The target was a response regulatory domain-containing protein.

Target sequence: MRRLMIADGSDVVRKVGKRILSGMGFLVSEAASSLDALVRCEAELPNILIVDAGLEGALDLIGNIRRLPEGASVKIYYCVVEADLRKMMAGKRAGADDFLLKPFDRKILTNVFASQSMAA

Starting minibinder sequence: NSEAIFQRKKKKLKKVLKNFLKAARELFASGGPIADGKDGFRFLMKIVKANTRLSDEMTKKQKKQVFEVLEDFRKDFKKVVKEGKKVQAAMQ

Backbone model:
Amino acid sequence: MRRLMIADGSDVVRKVGKRILSGMGFLVSEAASSLDALVRCEAELPNILIVDAGLEGALDLIGNIRRLPEGASVKIYYCVVEADLRKMMAGKRAGADDFLLKPFDRKILTNVFASQSMAA
Amino acid sequence: NSEAIFQRKKKKLKKVLKNFLKAARELFASGGPIADGKDGFRFLMKIVKANTRLSDEMTKKQKKQVFEVLEDFRKDFKKVVKEGKKVQAAMQ
């Protein structure tokens, strides 16, 4: 079962995302802050990390994850509200692999993640 | 999904794409990497195409209109890249 972490300040976004992604077979964990996300990642890296760009310290979180042992193996999605080139560049420079655009729903999450939910 | 709601969403998409082109021009005019603009372009095209293809709320005709907007965006972005390369070459 692949591990996926949602780092987002919004309880609604995390709970909706967790419900949808767990239904695909992911083991989903949540973090409400960048510090909580980093502490959890230091203890156990997810296979996939979704980081909301609005989270305080989001770019530093990504950079810190990339400096962890095996941190390069985490597939990091930088989640943005608007397709802003400058925000996309900042996320990519910090180490994000890909992006998500808010708002997302079941169909969008399925399209992005269904092929990645292979049971271990 | 009424036609009026779709037209409002299409207008918002056009504005997002126009703002992306503006940001790309500014990036290239400041000497920023052309490749970063191209990466952002590819990502944006991927997302909008997927969201359009997967929509249950759009008719085939409405999806065709969105794909036409994306083709215009592609042509405009090619022009922005060409202009950016010229500006950067002149800076040398």

Every structure and outcome here was predicted by computer, and none was measured.

## Candidate 1: N51V

We begin with N51V, in the binder's second helix, which came out far behind the starting sequence in the prediction. Asn51 had only grazed the target's Ile108, and with valine the binder could not be placed reliably. So faint a contact hardly explained the loss.

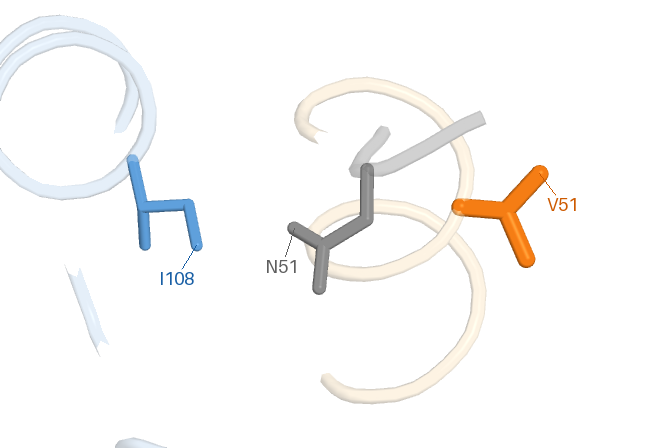
N51V, overlaid on the earlier pose, with the old side chain gray, the new one orange and the target's Ile108 blue. In every panel, a dashed line is a polar contact in that particular model; a bond that most other predictions lack is treated as absent in the text.

## Candidate 2: D36Q

D36Q, early in the same helix, fell behind in the prediction. Asp36 had brushed the target's Leu85, Met89 and Lys92, whereas the variant had no dependable binding mode. Glutamine is polar but neutral, so a negative charge near that lysine may have mattered.

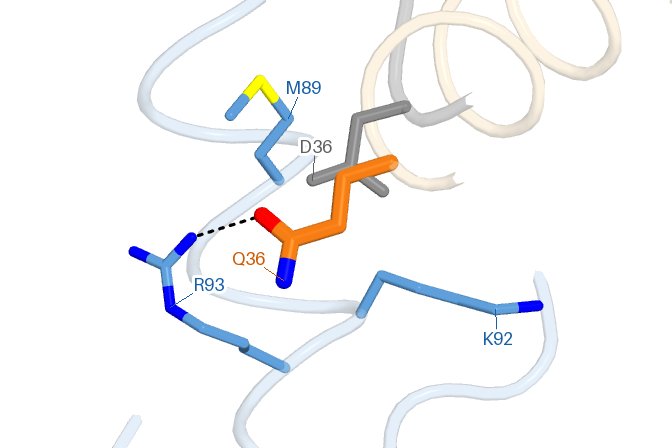
D36Q beside the target's Met89, Lys92 and Arg93.

## Candidate 3: F20M

Moving to the first helix, the prediction put F20M far behind. Phe20 had rested against the target's Leu85, and methionine left the complex uncertain. Both are hydrophobic, but a flexible chain may have been a poor substitute for a broad, rigid ring.

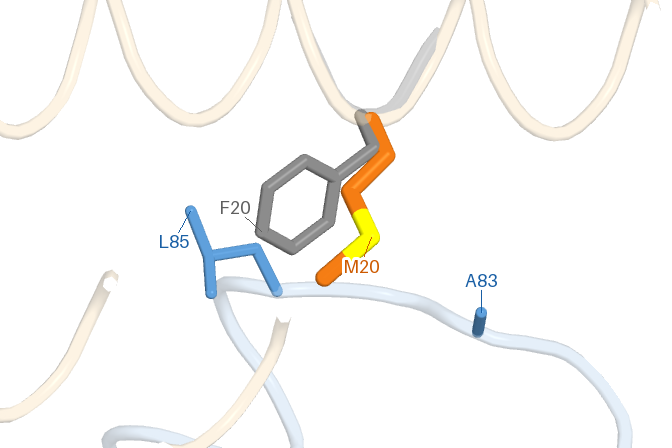
F20M with the target's Ala83 and Leu85.

## Candidate 4: A50R

A50R, in the second helix, came out ahead in the prediction. Alanine had scarcely reached the target's Asn111, while arginine lay against both Asn111 and Val112. Its length probably closed a gap to this target helix. The candidate became the parent sequence, the one on which further mutations were made and judged.

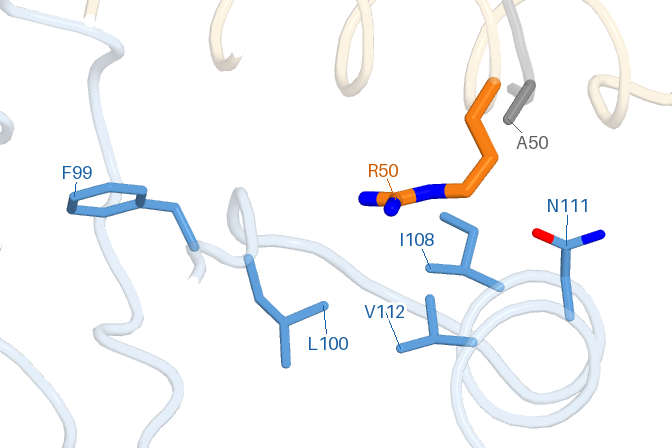
A50R among the target's Ile108, Asn111 and Val112.

## Candidate 5: K46F

K46F, a turn earlier, finished far behind the parent sequence in the prediction. Lys46 had formed a salt bridge with Asp98 on a target strand, and the variant found no convincing placement. A nonpolar ring cannot pair with a carboxylate, which likely contributed.

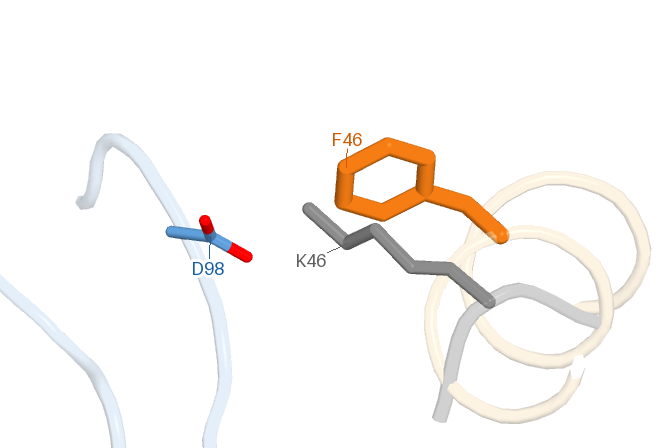
K46F next to the target's Asp98.

## Candidate 6: D36V

Back at binder position 36, D36V landed far behind in the prediction. In this parent sequence Asp36 leaned on the target's Met89, but valine made no consistent contact. Hydrophobicity apparently could not replace what the aspartate offered.

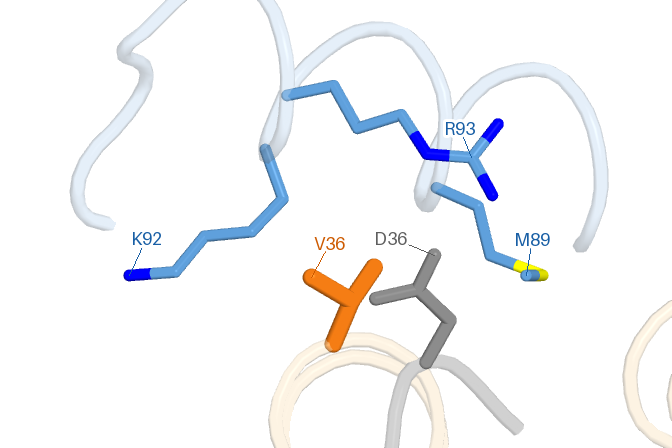
D36V with the target's Met89, Lys92 and Arg93.

## Candidate 7: A23V+R50L

The pair A23V+R50L, spanning the first two helices, came out far behind in the prediction. Ala23 had sat against the target's Leu85, and Arg50 against its Asn111 and Val112; afterwards no trustworthy complex emerged. Valine might have crowded a tight spot, or leucine lacked reach, but the effects could not be separated.

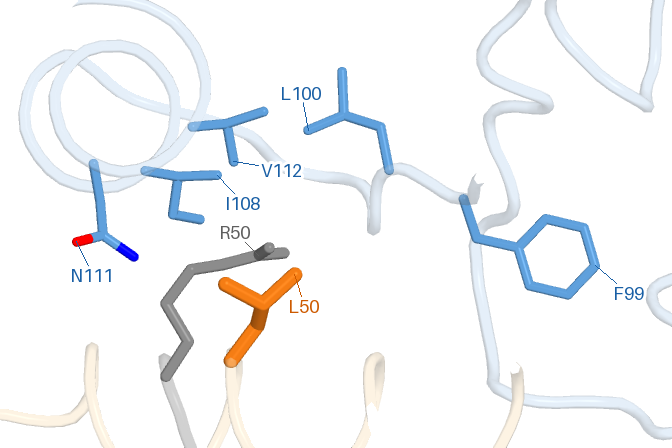
R50L near the target's Ile108, Asn111 and Val112.

## Candidate 8: E26W

With E26W in its first helix, the binder dropped far behind in the prediction. Glu26 had made a salt bridge to the target's Arg86, and with tryptophan the binding mode was unresolved. Lost charge and added bulk were both plausible causes.

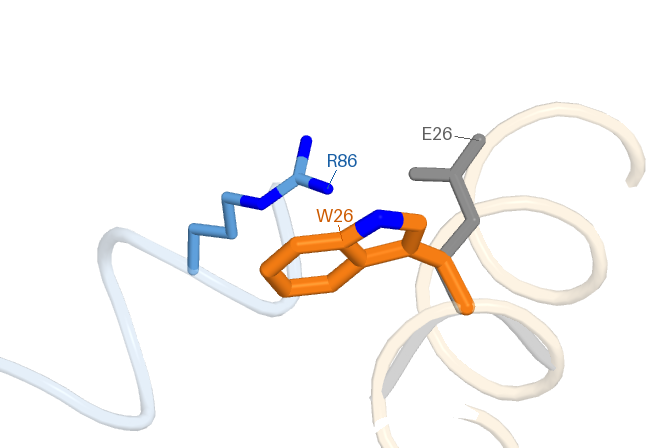
E26W, overlaid on the earlier pose, beside the target's Arg86.

## Candidate 9: D36E

D36E came out about level in the prediction, and the parent sequence was kept. Glu36 retained the contact with the target's Met89 and added a salt bridge to its Arg93, while the binder's Asp39 lost its bridge to the target's Lys92. One charge pair seemingly stood in for another.

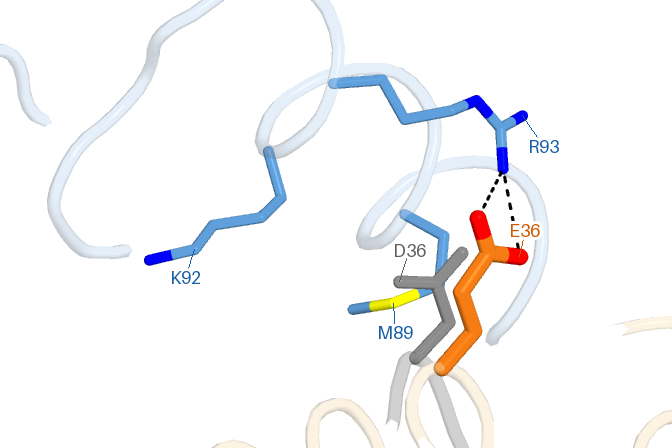
D36E alongside the target's Met89, Lys92 and Arg93.

## Candidate 10: K46S

The prediction left K46S far behind. Serine gave up the bridge to the target's Asp98 and made no lasting contact. The binder's Asn51 and Asp56 also stopped packing against the target's Ile108 and Lys107, respectively. With both a large and a small neutral replacement faring badly, lysine's charge looked important.

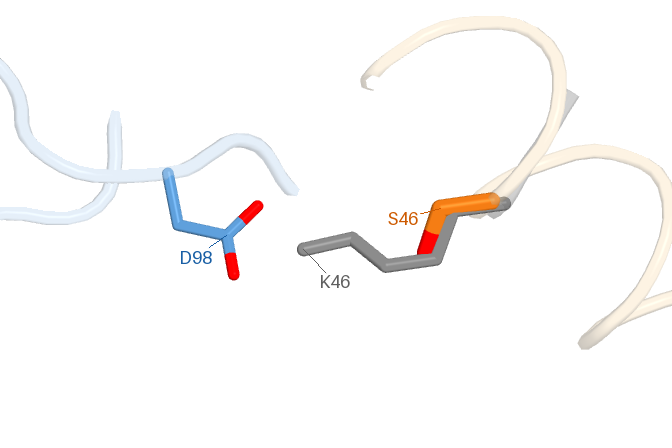
K46S with the target's Asp98.

## Candidate 11: R50M

R50M trailed the parent sequence in the prediction. Like arginine, methionine met the target's Asn111 and Val112, but the binder's Asn51 lost its packing against the target's Ile108. Length alone seemed insufficient, and arginine's charged tip may have better suited this partly polar surface.

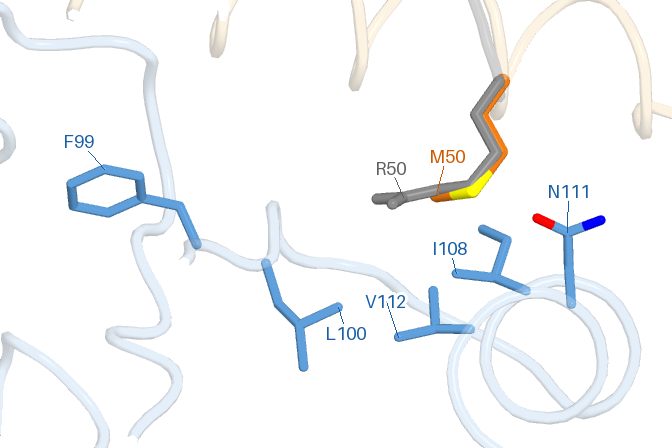
R50M beside the target's Ile108, Asn111 and Val112.

## Candidate 12: F43K+K61E

F43K+K61E roughly tied in the prediction and was not carried forward. In the second helix, Phe43 had covered the target's Met88, Asp98 and Phe99, of which lysine kept only Phe99. Binder position 61, in the third helix, had no regular target contact before or after. The contacts did not explain why reduced packing was tolerated.

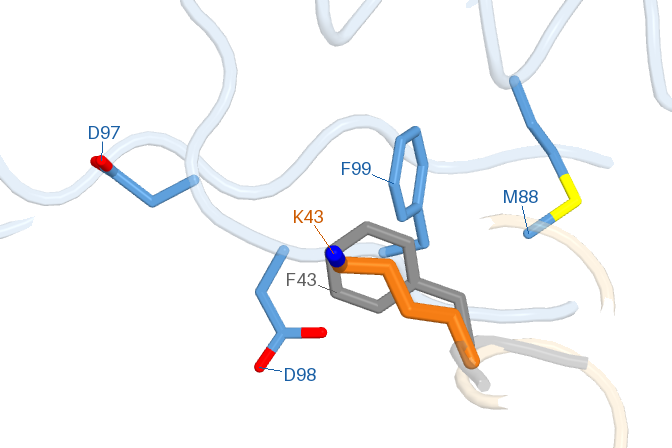
F43K among the target's Met88, Asp98 and Phe99.

## Candidate 13: F43I+I47F

F43I+I47F moved an aromatic ring one turn along the second helix and came out behind in the prediction. Ile43 kept the target's Met88 and Phe99 but lost Asp98. Phe47 added the target's Leu100 to the Phe99 and Leu101 that isoleucine had touched, and the binder's Phe20 gained the target's Met88. The fit was perhaps poorer despite these new contacts, though neither mutation could be singled out.

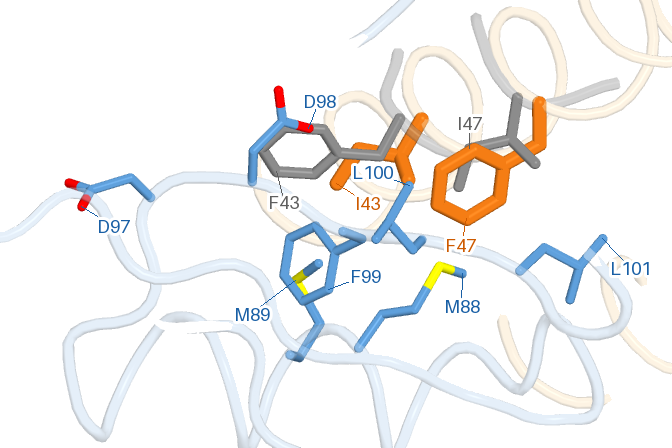
F43I+I47F with the target's Met88, Asp98, Phe99, Leu100 and Leu101.

## Candidate 14: D36H

D36H ended far behind in the prediction. Histidine touched the target's Met89 just as aspartate had, so packing offered no explanation. Consider, though, that glutamine, valine and histidine all lost ground while glutamate held level. That suggested a preference for negative charge near the target's Lys92 and Arg93.

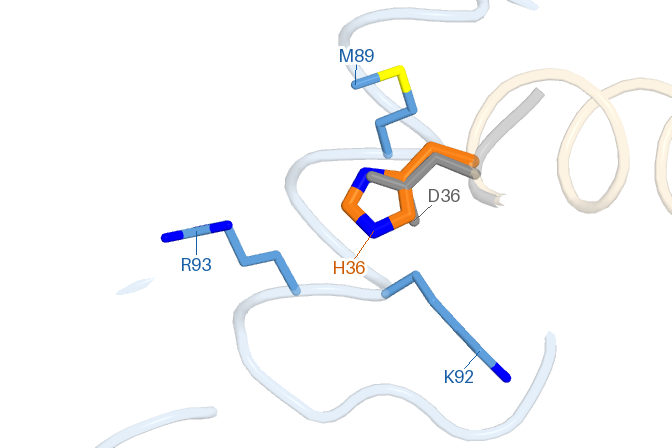
D36H near the target's Met89, Lys92 and Arg93.

## Candidate 15: N51M

For N51M, the predicted result was far behind the parent sequence. Asn51 had been nestled against the target's Ile108, whereas methionine met its Leu101 instead. Together with the valine result, this hinted that the position favored a compact polar residue despite its hydrophobic neighbors.

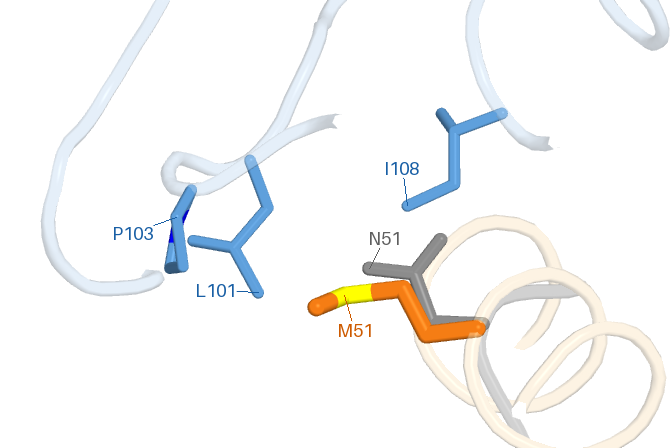
N51M among the target's Leu101, Pro103 and Ile108.

## Candidate 16: G40V

G40V, in the second helix, came out far ahead in the prediction. Glycine had only skimmed the target's Leu85 and Met88; valine packed against both, and against Met89. The binder's loop residue Pro33 also reached that Met89, and its Asp36 gained a salt bridge to the target's Lys92. Valine probably filled a hydrophobic hollow that glycine, lacking a side chain, had left empty. G40V joined A50R in the parent sequence.

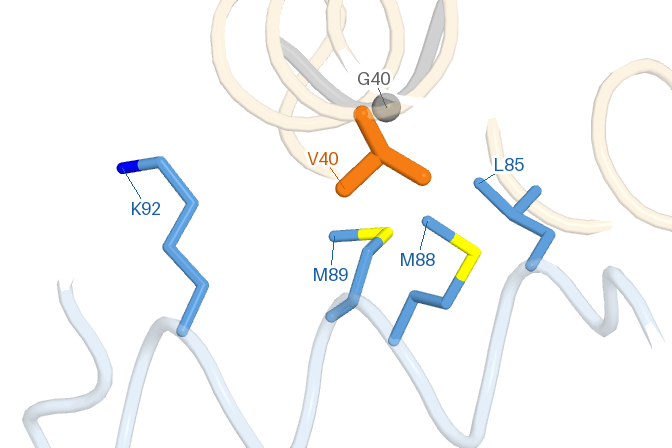
G40V with the target's Leu85, Met88, Met89 and Lys92.

## Candidate 17: G37V+V48L

G37V+V48L, both in the second helix, moved ahead in the prediction, and both mutations were kept. Val37 settled against the target's Leu85 and Met89, which glycine had hardly reached, while Leu48, like valine before it, only brushed the target's Leu101. The binder's Leu27 shifted from the target's Met89 to Leu85, and its Asp36 packed against the target's Lys92. The contacts pointed toward Val37, but neither mutation was tested alone.

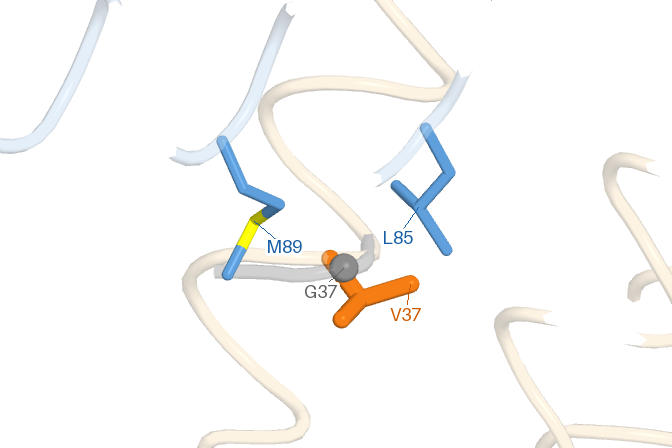
G37V beside the target's Leu85 and Met89.

## What the predictions favored

The best design carried G37V+G40V+V48L+A50R. It came out far ahead of the start in the prediction, with a confidently modelled interface.

Final sequence: NSEAIFQRKKKKLKKVLKNFLKAARELFASGGPIADVKDVFRFLMKILKRNTRLSDEMTKKQKKQVFEVLEDFRKDFKKVVKEGKKVQAAMQ

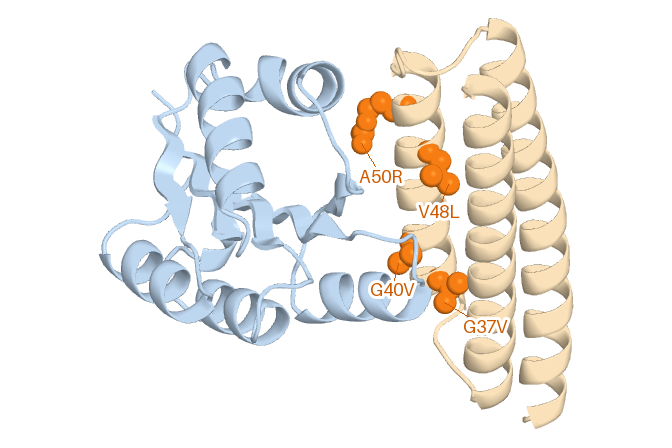
The final complex, with the target pale blue, the binder pale orange and the side chains of G37V+G40V+V48L+A50R as orange spheres.

So what did this target want? The predictions favored hydrophobic cover over its Leu85, Met88 and Met89, supplied by the binder's Val40 together with Phe20, Ala23, Leu27, Pro33 and Val37. The binder's Phe43 and Ile47 lay along the target strand around Phe99, although the ring at 43 was dispensable in one paired mutation.

Around that core, they favored complementary charges on the binder: Glu26 for the target's Arg86, acids at 36 and 39 near its Lys92, and Lys46 for its Asp98. Against the target helix bearing Ile108 and Asn111, they preferred a long, charged Arg50 and a small, polar Asn51, with the binder's Leu54 and Asp56 adding untested contacts.

On the binder, the predictions argued against leaving glycine at 40, trading the ring at 20 for methionine, making 50 or 51 hydrophobic, and removing the charge at 26, 36 or 46.